An antibody against this site, on a sigma factor-like helix-turn-helix DNA-binding protein from Enterobacterales, faces a mixed chemical problem. The surface is built from helices and a connecting loop, and it presents acidic, basic and hydrocarbon side chains that one set of antibody loops must accommodate together. All structures and binding outcomes described here are computed predictions, not experimental measurements.

Target sequence: MFDPSITERLEGAFPELSKKQLEVSTLYALGASYDVIAESCHLSPSTVKTYLKRSTKSLNLESNDALRTAILLRSFLLVINK

Starting antibody Fv: VH: QVQLQESGPGLVKPSETLSLTCTVSGFDLTIYQLHWVRQAPGKGLEWLGVIALMGMTHYNTPFTSRLTISVDTSKNQFSLKLSSVTAADTAVYYCARDSDFALQHWGQGTLVTVSS VL: EIVLTQSPDFQSVTPKEKVTITCRASQSIDENLHWYQQKPDQSPKLLIKHASTLVSGIPSRFSGSGSGTDFTLTINSLEAEDAATYYCQQSNQLPWTFGQGTKLEIK

Numbering is sequential along each chain. Antibody residues are labelled heavy or light, and all others belong to the target. Each round modifies the working design, the best one so far.

## Round 1: Heavy 53, light 32

The substitutions are heavy L53F and light N32D. Heavy Leu53 rests against the target's Ala13 and Leu78, while light Asn32 only grazes Ser18 and Lys19.

The variant ranks better and becomes the working design. Heavy Phe53 keeps the leucine's contacts, reaches Leu77 and Asn81, and forms a backbone-to-backbone hydrogen bond with Gly12. Light Asp32 remains peripheral. The larger ring probably covers the hydrophobic patch more fully, although neither substitution is tested alone.

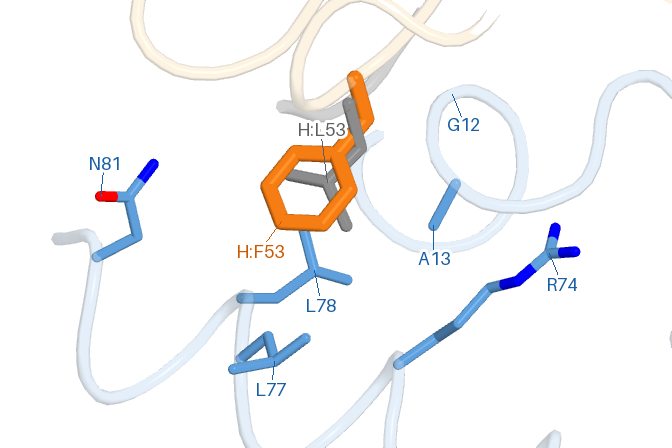
Heavy L53F beside Ala13, Leu77, Leu78 and Asn81, with the old side chain gray, the new one orange and target residues blue. The close-ups each come from a single predicted structure, whose polar contacts are dashed; some don't hold up in repeat predictions, and the text doesn't count them.

## Round 2: Heavy 54, light 92

Heavy M54E and light N92D add two carboxylates. Heavy Met54 brushes Asn81, and light Asn92 lies at the edge of Ser18 and Gln21.

This pair ranks far worse, and no reliable binding arrangement emerges. Such marginal contacts do not explain the loss, though the cost of stripping water from new charges may contribute.

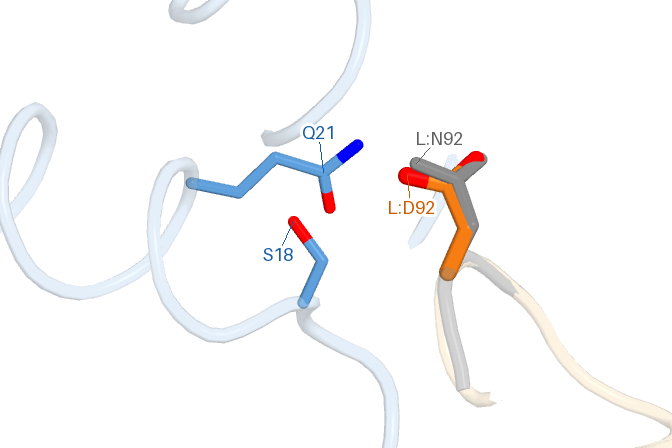
Light N92D laid onto the earlier design's pose, near Ser18 and Gln21.

## Round 3: Heavy 101, light 92

Light N92D now accompanies heavy F101H. Heavy Phe101 lies against Glu11, Ser18, Lys19 and Leu22.

Predicted binding is weaker. Heavy His101 gains a backbone hydrogen bond to Glu11 but loses Leu22, and light Asp92 still makes little contact. The smaller, more polar ring may sacrifice useful packing, or the added charge may be responsible.

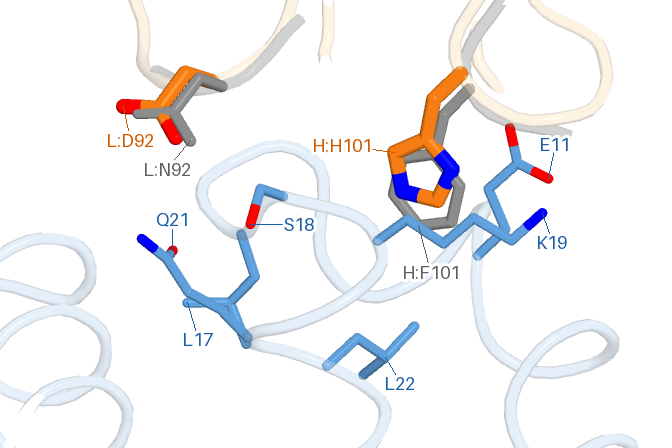
Heavy F101H and light N92D with Glu11, Ser18, Lys19, Gln21 and Leu22.

## Round 4: Light 50 and 94

Light H50Q replaces a histidine touching Lys19, and light L94M replaces a leucine touching Pro15 and Glu16.

The result ranks far worse. Light Gln50 still meets Lys19, while light Met94 keeps Pro15 but loses Glu16. That modest change hardly accounts for the drop; the more flexible side chains may be costlier to hold in place.

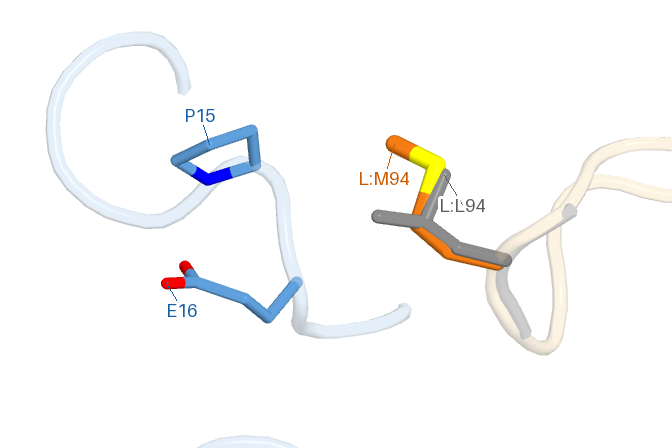
Light L94M beside Pro15 and Glu16.

## Round 5: Heavy 31 and 33

Heavy I31L is combined with heavy Q33I. Heavy Ile31 contacts Arg9, Gly12 and Leu78. Heavy Gln33 touches Pro15 and hydrogen-bonds to the Glu11 backbone.

The variant is predicted to bind more weakly. Heavy Leu31 retains only Leu78. Heavy Ile33 touches Glu11 and Gly12, but its hydrocarbon side chain cannot form the hydrogen bond. The bond from heavy His58 to Glu16 also disappears, so both packing and polar losses probably matter.

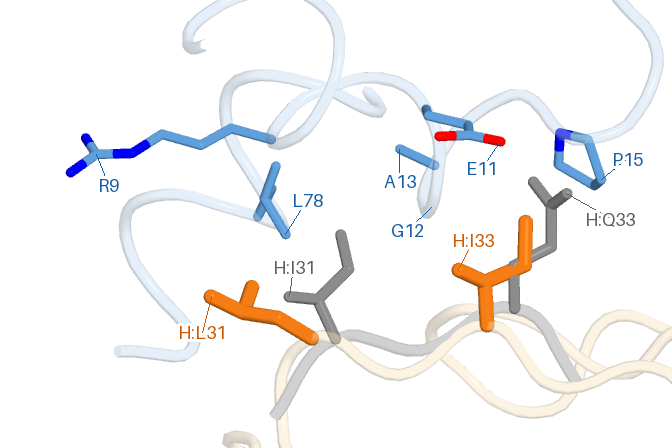
Heavy I31L and Q33I among Arg9, Glu11, Gly12, Pro15 and Leu78.

## Round 6: Heavy 31, light 91

Heavy I31Y puts a ring in place of the isoleucine that spans Arg9, Gly12 and Leu78. Light S91T alters a serine that skims Ser18.

The ranking is essentially unchanged, and neither substitution is kept. Heavy Tyr31 holds Arg9 but trades Gly12 and Leu78 for Pro4, which heavy Tyr32 also reaches. Heavy Phe53 loses its backbone bond, and light Thr91 stays marginal. Gains and losses appear to cancel.

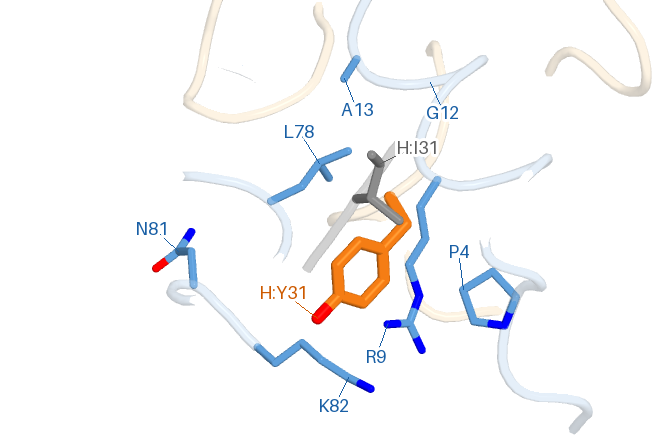
Heavy I31Y with Pro4, Arg9, Gly12 and Leu78.

## Round 7: Heavy 101, light 96

Heavy F101H again replaces the ring touching Glu11, Ser18, Lys19 and Leu22. Its partner, light W96Y, changes a tryptophan with no persistent target contact.

Together they rank worse. Heavy His101 loses Leu22 and gains no hydrogen bond, while light Tyr96 remains unengaged. Uncompensated loss of packing is a plausible cause.

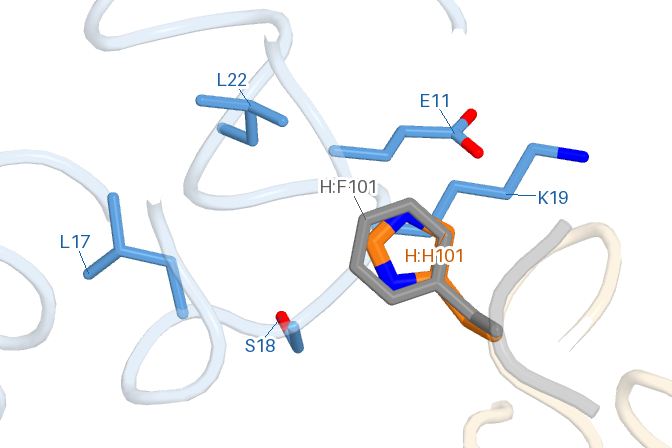
Heavy F101H near Glu11, Ser18, Lys19 and Leu22.

## Round 8: Heavy 52 and 53

Heavy A52N enlarges an alanine lying against Pro15. Heavy F53V shrinks the side chain covering Ala13, Leu77, Leu78 and Asn81.

Predicted binding is far weaker, and the antibody cannot be placed with confidence. Asparagine may crowd the proline, and valine may be too short to span the patch.

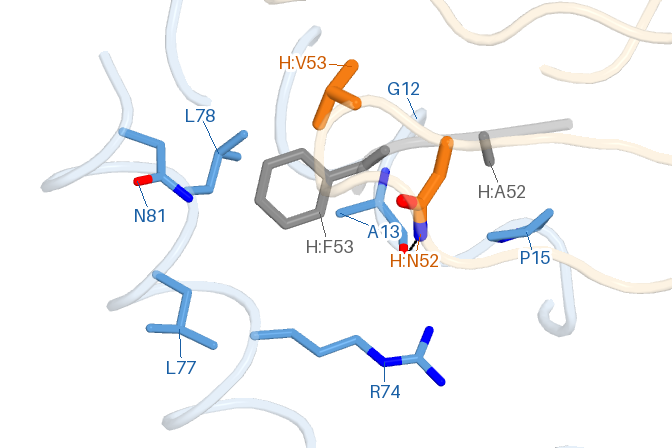
Heavy F53V and A52N with Ala13, Pro15, Leu77 and Leu78.

## Round 9: Heavy 53 and 56

Heavy F53L restores the original leucine at that patch, while heavy M56Q replaces a methionine contacting Ala13 and Arg74.

The combination ranks far worse. Heavy Leu53 touches only Leu78, and heavy Ile31 loses Gly12 and Leu78. Heavy Gln56 exchanges the methionine's packing for a hydrogen bond to the Ala13 backbone, which apparently cannot repay the lost nonpolar contact.

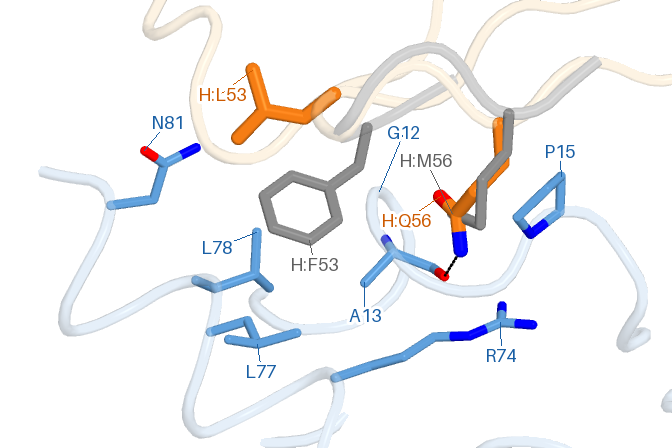
Heavy F53L and M56Q beside Ala13, Arg74, Leu77 and Leu78.

## Round 10: Heavy 33 and 101

Heavy Q33L replaces the glutamine bonded to the Glu11 backbone. Heavy F101I replaces the phenylalanine against Glu11, Ser18, Lys19 and Leu22.

This variant ranks far worse and yields no dependable complex, so its contacts are unknown. Leucine cannot supply the glutamine's hydrogen bond, and branched isoleucine may fit poorly where a flat ring sits.

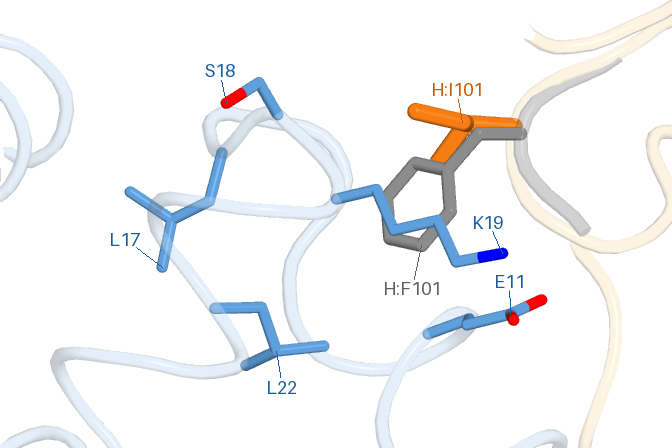
Heavy F101I laid onto the earlier design's pose, with Glu11, Ser18, Lys19 and Leu22.

## Round 11: Heavy 98 and 101

Heavy D98L is paired with heavy F101H. Heavy Asp98 holds its negative charge close to Glu11, which heavy Phe101 touches along with Ser18, Lys19 and Leu22.

The pair is predicted to bind more tightly, and both substitutions enter the working design. Heavy Leu98 settles against Glu11. Heavy His101 gives up Leu22 but hydrogen-bonds to Glu11 through both backbone and side chain.

Because heavy F101H appears in worse-ranking variants in rounds 3 and 7, context seems decisive. Removing the aspartate probably relieves repulsion and may free Glu11 to engage the histidine. Whether histidine itself helps is unresolved, since heavy D98L is not tested alone.

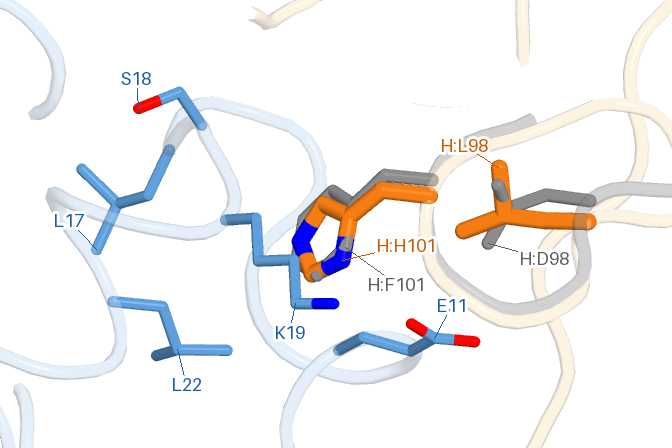
Heavy F101H and D98L with Glu11, Ser18, Lys19 and Leu22.

## Round 12: Heavy 104, light 96

Heavy Q104G and light W96Y alter two residues that make no lasting contact with the target.

Predicted binding stays about level, so the working design stands. Neither new residue engages the target. Indirect shifts may offset each other: heavy Tyr32 gains a hydrogen bond to Glu8, while heavy Asp28 loses its salt bridge with Arg9.

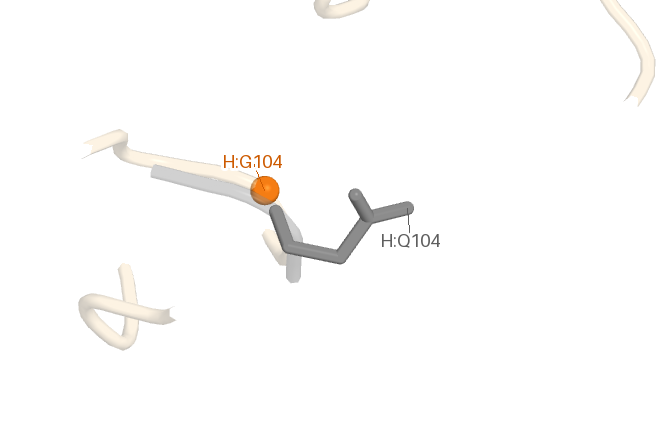
Heavy Q104G, with no target residue close enough to draw.

## Round 13: Heavy 30 and 33

Heavy T30M changes a threonine on the fringe of Arg9, Asn81 and Lys82. Heavy Q33H changes the glutamine that meets Pro15 and the Glu11 backbone.

The variant ranks worse. Heavy Met30 reaches Lys82, but heavy His33 touches only Gly12. Although histidine can form hydrogen bonds, it may lack the geometry to reproduce this one.

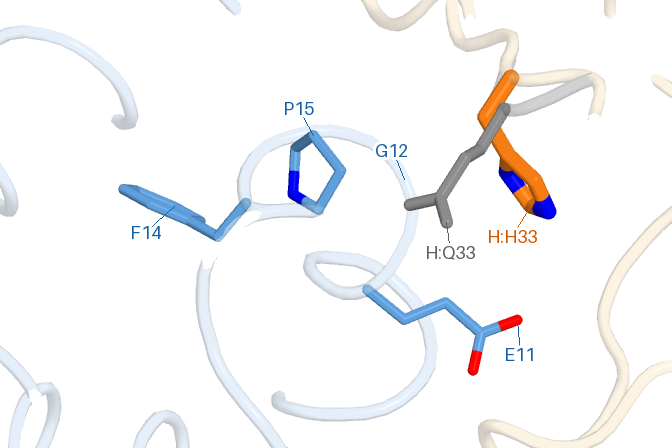
Heavy Q33H beside Glu11, Gly12, Phe14 and Pro15.

## Round 14: Heavy 58 and 101

Heavy H58N and heavy H101D replace histidines hydrogen-bonded to Glu16 and Glu11, respectively. Heavy His58 also touches Pro15.

Much weaker binding is predicted. Heavy Asn58 disengages. Heavy Asp101 keeps its backbone bond to Glu11 and gains a bond to the Lys19 backbone, but loses the side-chain bond to Glu11. New light-chain bonds to Ser18 and Gln21 seem insufficient to offset these losses and the return of an acid near Glu11.

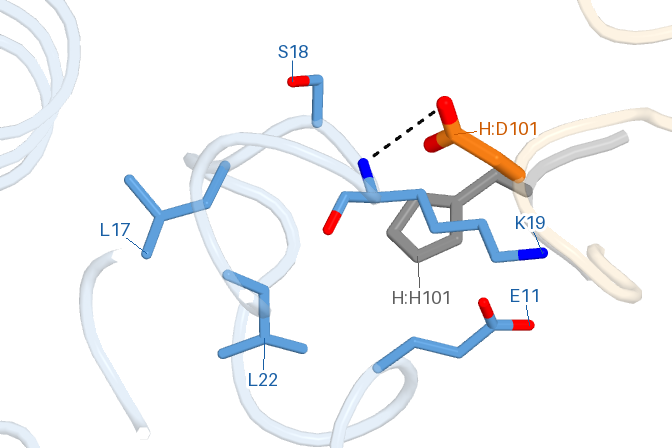
Heavy H101D with Glu11, Ser18 and Lys19.

## Round 15: Heavy 98, light 94

Heavy L98I reshapes the side chain against Glu11, and light L94R replaces the leucine resting on Pro15.

These substitutions rank far worse. Heavy Ile98 still touches Glu11. Light Arg94 leaves Pro15 for Glu16 without forming a salt bridge, and heavy His58 loses its bond to that glutamate. Disruption around the target loop is a likely cause, though the isoleucine may contribute.

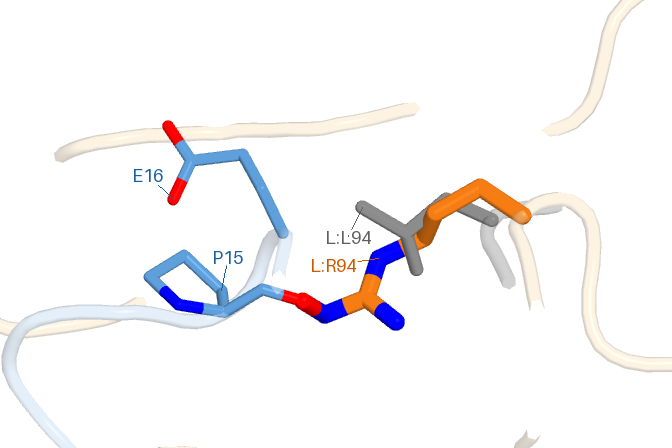
Light L94R near Pro15 and Glu16.

## Round 16: Heavy 98 and 99

Heavy L98R is joined by heavy S99N. Heavy Leu98 lies against Glu11, which heavy Ser99 scarcely reaches.

The variant ranks about the same and is not adopted. Heavy Arg98 forms a salt bridge with Glu11, and heavy Asn99 grazes Glu8 and Glu11. However, the bridge from heavy Asp28 to Arg9 disappears, and heavy Ile31 loses Gly12 and Leu78, perhaps cancelling the gain.

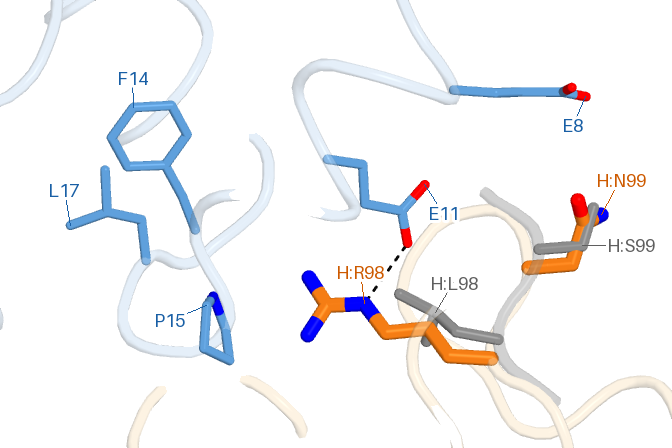
Heavy L98R and S99N with Glu8, Glu11, Phe14 and Pro15.

## The resulting design

The best design comes from round 11 and carries heavy L53F, D98L and F101H with light N32D. It ranks far better than the start, and its interface is predicted with moderate confidence.

Final sequence: VH: QVQLQESGPGLVKPSETLSLTCTVSGFDLTIYQLHWVRQAPGKGLEWLGVIAFMGMTHYNTPFTSRLTISVDTSKNQFSLKLSSVTAADTAVYYCARLSDHALQHWGQGTLVTVSS VL: EIVLTQSPDFQSVTPKEKVTITCRASQSIDEDLHWYQQKPDQSPKLLIKHASTLVSGIPSRFSGSGSGTDFTLTINSLEAEDAATYYCQQSNQLPWTFGQGTKLEIK

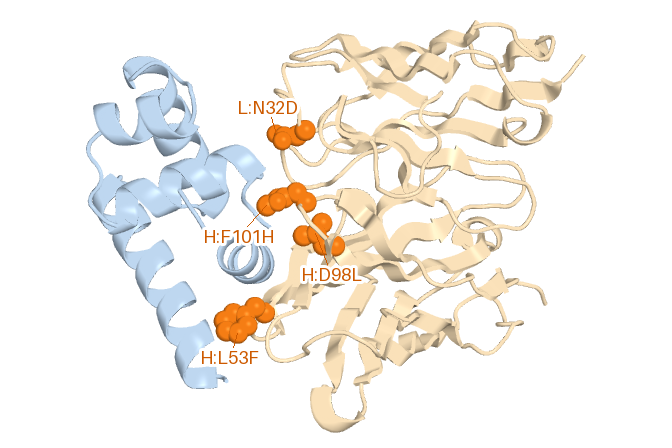
The whole final complex, with the target pale blue, the antibody pale orange and side chains that differ from the start as orange spheres.

Since all substitutions come in pairs, preferences at single positions are inferences. The predictions favor broad nonpolar coverage around the target's Ala13, Leu77 and Leu78, supplied by heavy Phe53 with heavy Ile31 and Met56. At Glu11, they favor heavy Gln33 for its bond to the backbone, and heavy His101 when heavy position 98 holds leucine or arginine instead of an acid.

Around Pro15 and Glu16, the preferred set is small heavy Ala52, hydrogen-bonding heavy His58 and nonpolar light Leu94. The modelled interface also pairs heavy Asp28 with Arg9, heavy Asp100 with Lys19 and light Asp30 with Arg54, although these aspartates are never substituted.

The predictions argue against shrinking heavy Phe53, replacing heavy Gln33, placing acids at heavy 98 or 101, and disturbing the contacts with Pro15 and Glu16. They favor a new polar bond mainly when the surrounding fit is preserved.